Interviewer: The target is a glutathione S-transferase domain protein: MNTIVHITTRTDWQAAQRAGEYQHPSLTTDGYIHCSLPTEGQLLMVANAYFAGQPDLVLLVMDRQRLTAPVQDEEFENSGLFFPHVYGSINAAAVLQVLDFLPQADGSFTLPTALSGTHNTAEQEKHPLPRTLVP

The starting minibinder is: MSKKKKNFESKEDNELFKELIELIEDAREKVAKHPSISLKSDYGVVDLPKEQALEFLDYLIARAESIENPELFRIFAALVTSFFKKYLIPLLQ

In silico complex, binder last:
Amino acid sequence: MNTIVHITTRTDWQAAQRAGEYQHPSLTTDGYIHCSLPTEGQLLMVANAYFAGQPDLVLLVMDRQRLTAPVQDEEFENSGLFFPHVYGSINAAAVLQVLDFLPQADGSFTLPTALSGTHNTAEQEKHPLPRTLVP
Amino acid sequence: MSKKKKNFESKEDNELFKELIELIEDAREKVAKHPSISLKSDYGVVDLPKEQALEFLDYLIARAESIENPELFRIFAALVTSFFKKYLIPLLQ
Repeated sequence: MNTIVHITTRTDWQAAQRAGEYQHPSLTTDGYIHCSLPTEGQLLMVANAYFAGQPDLVLLVMDRQRLTAPVQDEEFENSGLFFPHVYGSINAAAVLQVLDFLPQADGSFTLPTALSGTHNTAEQEKHPLPRTLVP
Repeated sequence: MSKKKKNFESKEDNELFKELIELIEDAREKVAKHPSISLKSDYGVVDLPKEQALEFLDYLIARAESIENPELFRIFAALVTSFFKKYLIPLLQ
């Protein structure tokens, strides 16, 4: 449960490595960087809906406890599904590994093998306002 | 337009599928009238010439048809609908 992921391009990650931190335009437009749990319901649904067929993507696999920016789990519209949002730049120390994230021939994505081995549903730290109304 | 039938146990989920397909098909008709679509999204920048936008819409139909788990389907449908309302439909107007 401490593991969260962010989809980005290899080029943007390489620039972030040179800069010492990762920034995304969503920090300006939304105030946070959009992340997902490494699950079929979050990572894969986002990838398959928004990133179909895009080459040269990577996953930033992060430990949320190492992020220096605040992380909040926020509901996506009225879906009952809470996505992690990072309210600031991603510091390099939080990135545990970077995985190639390539689409299949039909343009869809599958969960990388490295993430399948992390099936532990670690309990999230308690939030003052739990927002888990999931159908 | 040809519509795929979905066979979820819930009537509401089957209706959601029908509504999603109709939304995508309506977007396809409108995209055909534009030489290109250039979008920003919450998860990146998408520059879509007309042909690539049509391929993307056809891909979304195929993904919606392939998802058997109704909970995953609802998540997928919500994500696609949000993207269309926020970024795609206003540009196609």

Where do they meet?

Designer: The binder's second and third helices lie against a target helix bearing Met45, Val46, Ala49 and Tyr50, and against nearby loops. A binder loop reaches target His34. All structures and effects here come from computation, not experiment.

Interviewer: The first mutant combines A78L and F83L in the binder's third helix. Ala78 grazes target Phe76, and Phe83 rests on target Tyr50. Would I regret ordering it?

Designer: No, predicted binding improves, so this becomes the working design. Leu78 packs against target Phe76 and Ser79, Leu83 keeps target Tyr50, and the binder shifts. Leucine may fill space that alanine leaves empty, though either mutation could be responsible.

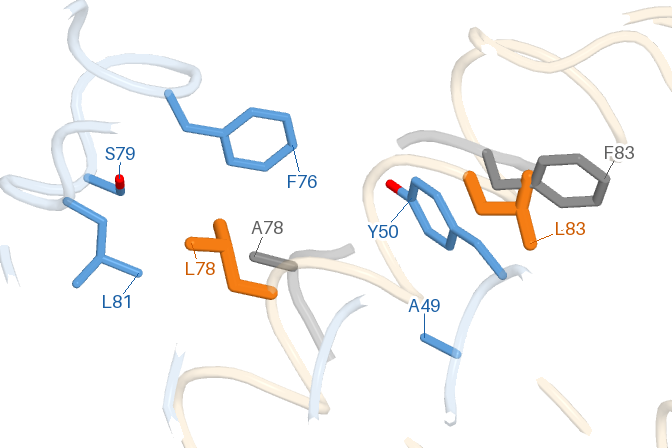
A78L and F83L near target Tyr50, Phe76 and Ser79, with old side chains gray, new ones orange and target residues blue. Dashes in these pictures mark polar contacts in a single prediction; the discussion ignores those that don't recur across predictions.

Interviewer: D42S changes a loop aspartate touching target His34, near the like-charged target Asp30. L72K changes a third-helix leucine against target Glu40. Tighter, looser or the same?

Designer: Looser, by prediction, so neither stays. The binder moves, and Ser42 meets target Phe51 and forms a backbone hydrogen bond with target Tyr50. Lys72 hardly reaches Glu40, so leucine's packing seems lost with no salt bridge in return.

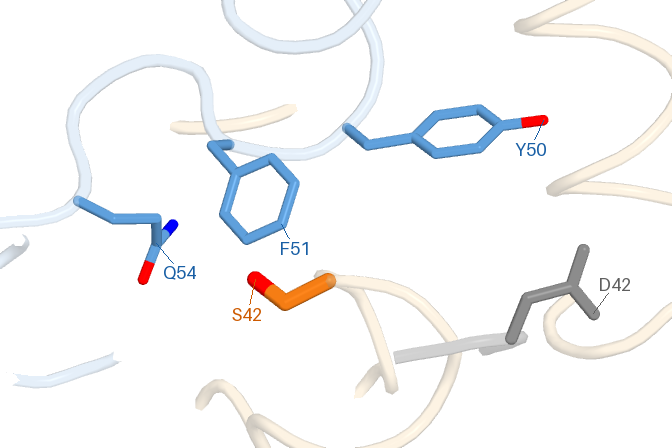
D42S near target Tyr50 and Phe51, with the old binder overlaid on the new pose.

Interviewer: Now D42S comes with S82A, whose third-helix serine touches target Phe76 and hydrogen-bonds to target Glu77. What is the expected effect?

Designer: Essentially none, and the working design stands. Ser42 keeps target His34, while Ala82 keeps the packing but loses the bond. Neither that bond nor the charge repulsion looks decisive, unless their effects cancel.

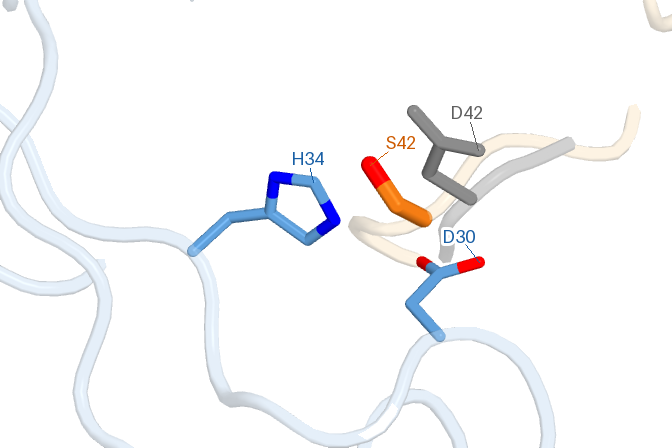
D42S beside target Asp30 and His34.

Interviewer: Would I regret Y43N with L79Q? Loop residue Tyr43 touches target His34, Tyr50 and Phe51. Leu79, in the third helix, sits among target Met45, Val46, Tyr50 and Phe76.

Designer: Probably; predicted binding is far worse, with no reliable placement of the binder. Polar amides likely substitute poorly for large side chains on this mostly hydrophobic surface.

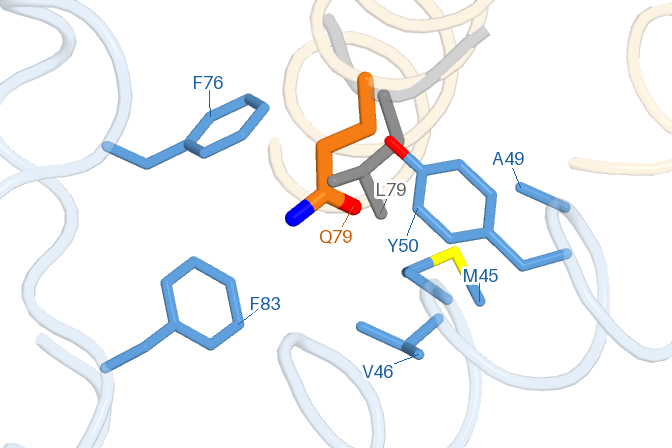
L79Q overlaid on the earlier pose, among target Met45, Val46, Tyr50 and Phe76.

Interviewer: Your verdict on L79K with S82R, changing that same leucine and the serine bonded to target Glu77?

Designer: Much looser, as modelled, and no arrangement is trustworthy. Burying lysine's charge among hydrophobic residues is a plausible cause, though arginine's bulk may contribute.

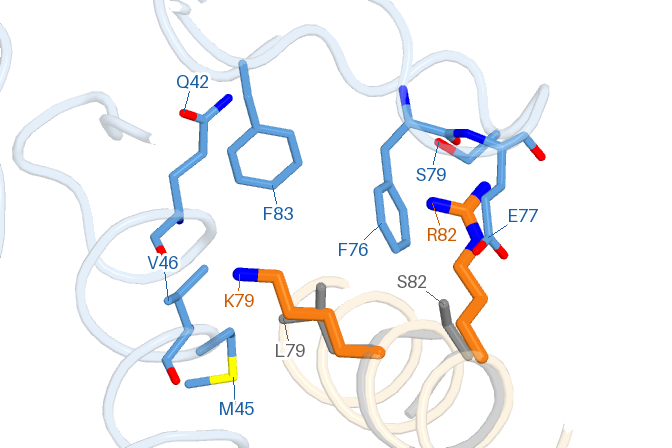
L79K and S82R overlaid on the earlier pose, near target Met45, Phe76 and Glu77.

Interviewer: What should I expect from Y59I with L78M? Second-helix Tyr59 touches target Asn48, Ala52, Gly107 and Ser108, hydrogen-bonding to Asn48's backbone. Leu78 touches target Phe76 and Ser79.

Designer: Expected binding is about the same, so neither is kept. Ile59 retains only target Ala52 and Gly107, while Met78 matches leucine's contacts. Tyrosine's bond may be dispensable, or offset by new packing elsewhere on target Met45 and Ala49.

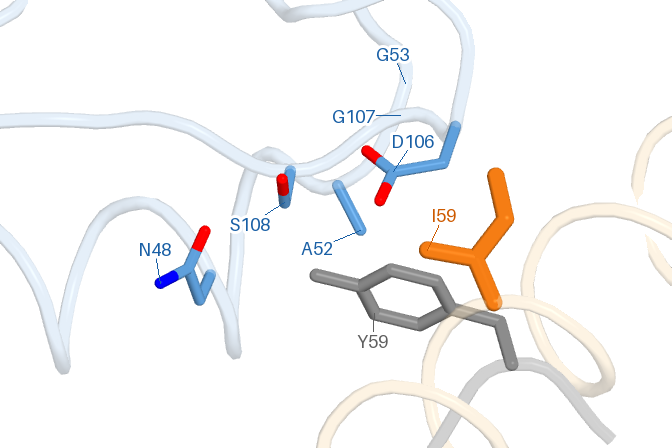
Y59I near target Asn48, Ala52 and Gly107.

Interviewer: Would I regret L79K with K86R? Leu79 fills the hydrophobic patch, while Lys86, further along its helix, just brushes target Glu77.

Designer: Probably; computed binding falls sharply, leaving no dependable structure. Since K86R is a conservative change at the edge, suspicion falls on the charge at 79.

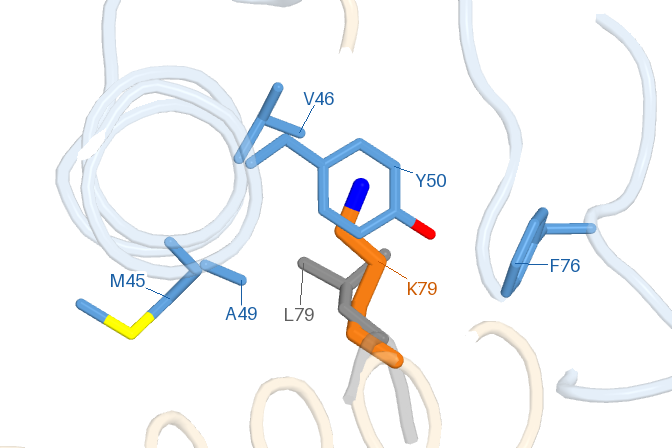
L79K overlaid on the earlier pose, among target Met45, Val46 and Tyr50.

Interviewer: D42L and L72H replace the aspartate on target His34 and the leucine on target Glu40. Tighter, looser or the same?

Designer: About the same in the prediction, so neither carries forward. Leu42 adds target Tyr50, which binder Tyr43 loses. His72 touches target Glu40, Gly41 and Met45, suggesting its ring can stand in for leucine.

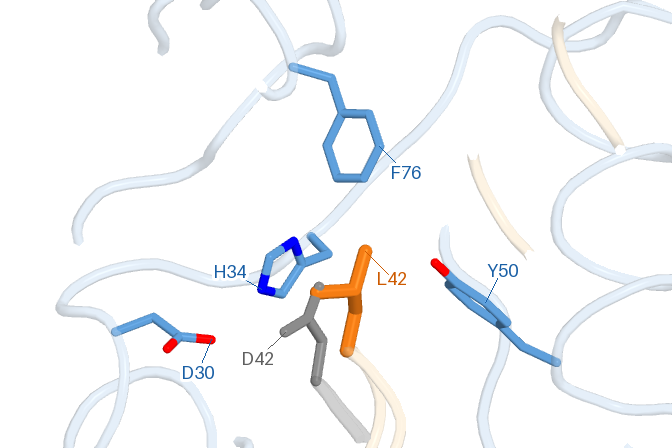
D42L near target Asp30, His34 and Tyr50.

Interviewer: What is expected of I67F with L72A? Loop residue Ile67 skims target Met45, and Leu72 leans on target Glu40.

Designer: Binding is expected to weaken greatly, and the binder's position becomes uncertain. Alanine may remove useful packing, or phenylalanine may crowd the loop.

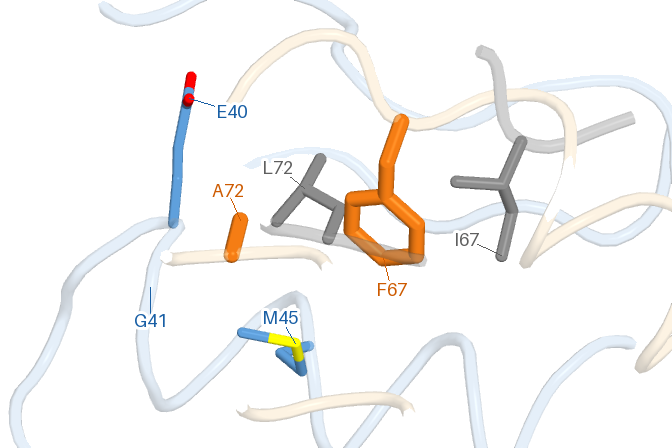
L72A and I67F near target Glu40, Gly41 and Met45.

Interviewer: Is I75Y with L79G an order I'd regret? Ile75 touches target Gly41, Met45 and Leu81, one helical turn from Leu79 in the hydrophobic patch.

Designer: Probably; predicted binding is far weaker, without a credible docking. Glycine likely leaves a cavity and destabilizes the helix, and tyrosine may not fit isoleucine's space.

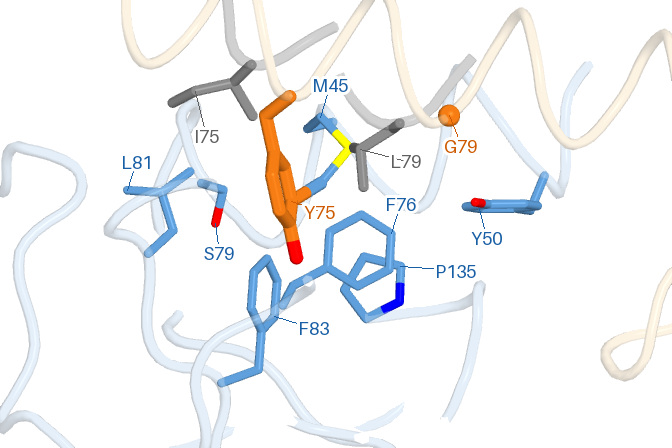
I75Y and L79G near target Met45, Tyr50, Phe76 and Leu81.

Interviewer: Your verdict on D42P with F56V? Asp42 touches target His34, and second-helix Phe56 touches target Ala52.

Designer: Tighter, as computed, and both join the working design. Pro42 rests on target Tyr50, while Val56 scarcely reaches Ala52. Binder Leu60, Leu79 and Val80 gain target Ala49, although Tyr59 loses target Asn48 and Ser108. Proline may stiffen the loop, or the smaller valine may let the helices settle closer.

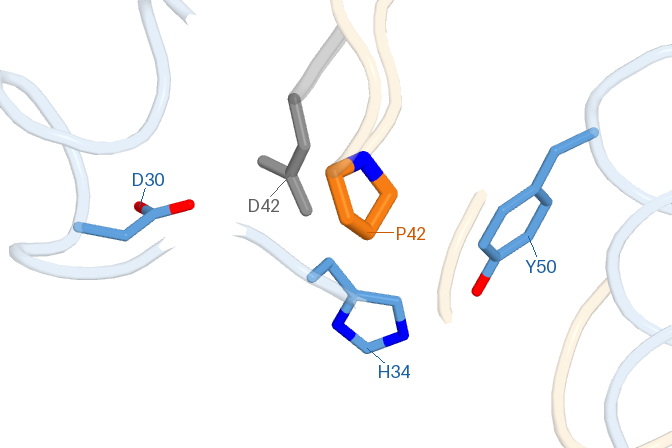
D42P near target Asp30, His34 and Tyr50.

Interviewer: What should R63K with L79I do? Second-helix Arg63 touches target Asn48 and Ser108 and forms a salt bridge with target Asp106. Leu79 occupies the hydrophobic patch.

Designer: No real change is expected, and neither stays. Lys63 keeps only target Asn48, so the bridge looks dispensable. Ile79 loses target Val46 but holds the rest, apparently supplying enough hydrophobic bulk.

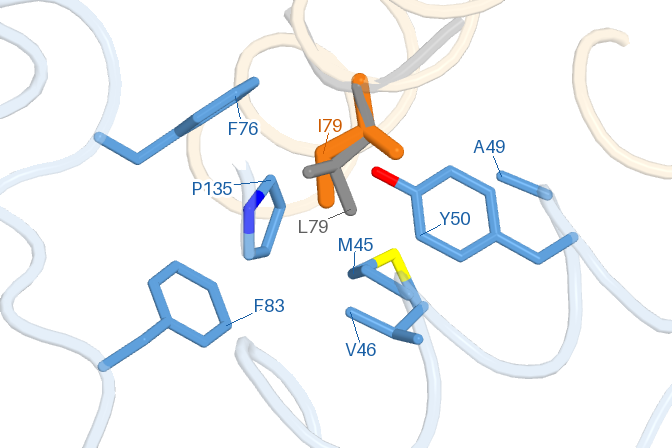
L79I among target Met45, Val46, Ala49, Tyr50 and Phe76.

Interviewer: Would I regret S82A with L83F? Ser82 bonds to target Glu77, and Leu83 touches target Tyr50.

Designer: Probably; modelled binding worsens. Ala82 loses the bond, while the restored phenylalanine still meets Tyr50. Because S82A is tolerated alongside D42S, I infer that leucine suits 83 better, though the contacts don't show why.

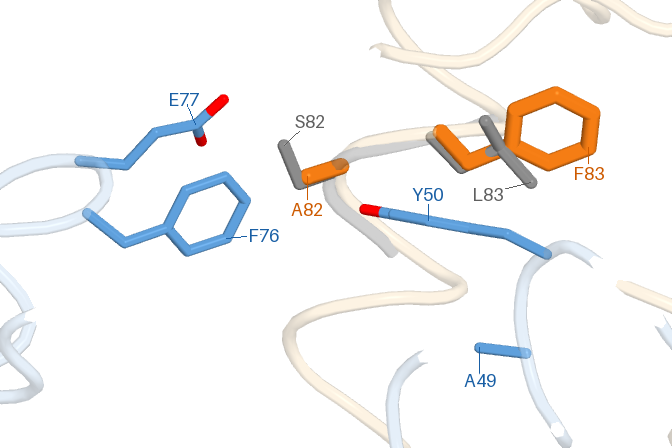
S82A and L83F near target Tyr50, Phe76 and Glu77.

Interviewer: Next come Y43T and T81F. Tyr43 now touches target His6, His34, Val46, Tyr50 and Phe51, with hydrogen bonds to target His24 and His34. Third-helix Thr81 has no consistent target contact. Your verdict?

Designer: Looser, by prediction. Neither new residue steadily engages the target, the binder shifts, and its Ser41 and Pro42 leave target Tyr50. The tyrosine ring probably anchors this loop.

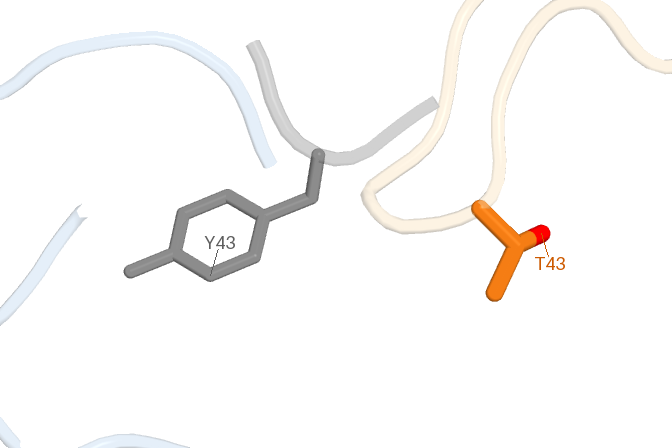
Y43T, with the old binder overlaid on the new pose and no target residue near enough to draw.

Interviewer: What is the expected effect of K11F with L72Q? First-helix Lys11 has no lasting target contact, and Leu72 touches target Glu40.

Designer: Much weaker predicted binding, with no convincing bound arrangement. Glutamine may pack less well than leucine or histidine, but Phe11 could also disturb the binder's fold.

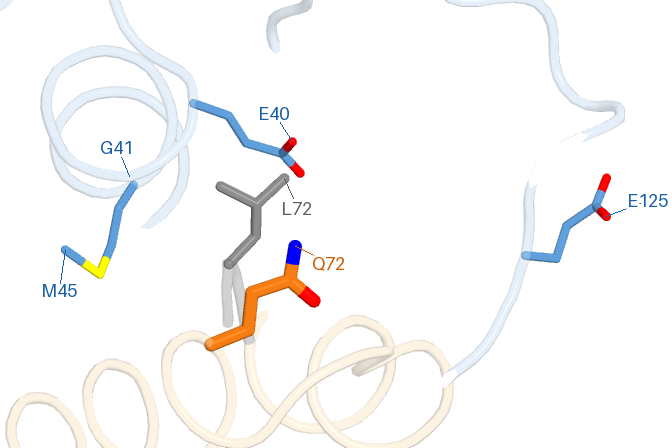
L72Q near target Glu40, Gly41 and Met45.

Interviewer: Would I regret R63F with L91A? Arg63 pairs with target Asp106 beside target Asn48 and Ser108. Leu91, late in the third helix, has no regular target partner.

Designer: No, predicted binding improves, and both enter the working design. Phe63 gives up the salt bridge, keeps Asn48 and Ser108, and adds target Met45. Ala91 stays off the interface. Extended hydrophobic packing is a plausible reason, though the mutations aren't separated.

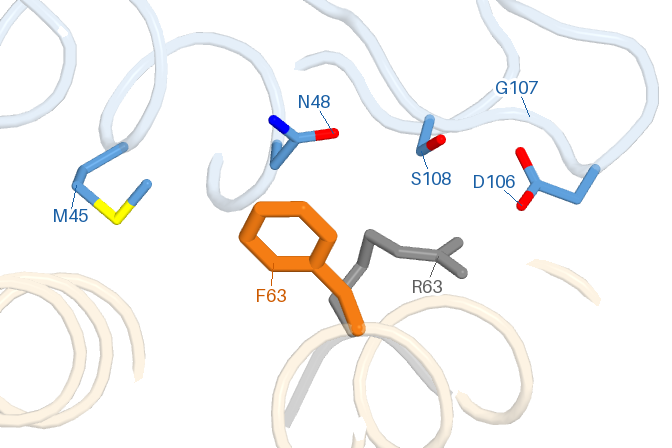
R63F near target Met45, Asn48, Asp106 and Ser108.

Interviewer: Y43Q and S82T change the tyrosine nestled around target His34 and the serine bonded to target Glu77. Tighter, looser or the same?

Designer: Looser, as modelled, so neither stays. Gln43 keeps target His24, His34 and Phe51 but loses target His6, Val46 and Tyr50. Thr82 touches Glu77 without the hydrogen bond, while binder Lys86 gains a salt bridge there. Losing the ring is again a likely cost.

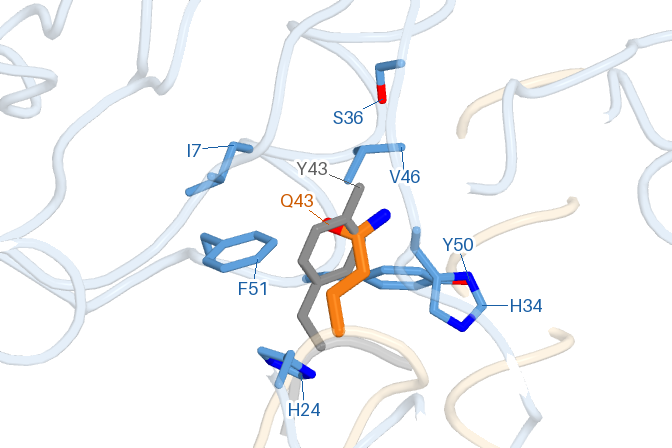
Y43Q near target His24, His34, Tyr50 and Phe51.

Interviewer: Which design comes out best?

Designer: The one carrying D42P, F56V, R63F, A78L, F83L and L91A, predicted to bind far better than the start: MSKKKKNFESKEDNELFKELIELIEDAREKVAKHPSISLKSPYGVVDLPKEQALEVLDYLIAFAESIENPELFRIFALLVTSLFKKYLIPALQ

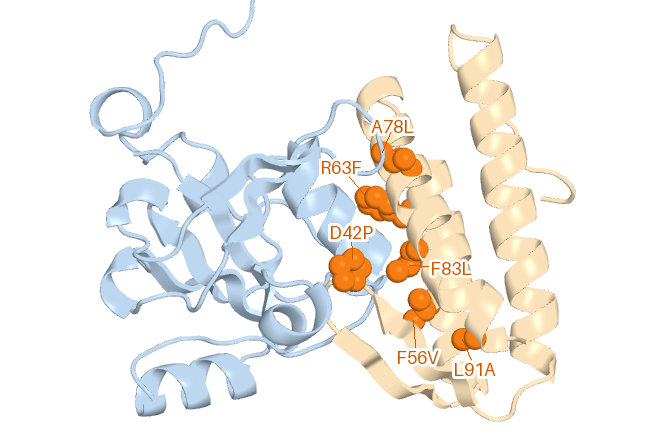
The final complex, with the target pale blue, the binder pale orange and mutated side chains as orange spheres.

Interviewer: So what does this target want?

Designer: The predictions favor hydrophobic coverage of target Met45, Val46, Ala49, Tyr50 and Phe76. On the binder, that means leucine or isoleucine at 79, flanked by Ile75, Phe76 and Val80, with tyrosine at 43 and leucine or perhaps histidine at 72. Leucines at 78 and 83, proline at 42 and phenylalanine at 63 accompany the gains, always in paired mutations.

The salt bridge to target Asp106 appears optional. The predictions argue against polar residues or glycine at 79, removing the ring at 43 and, less certainly, alanine, glutamine or lysine at 72.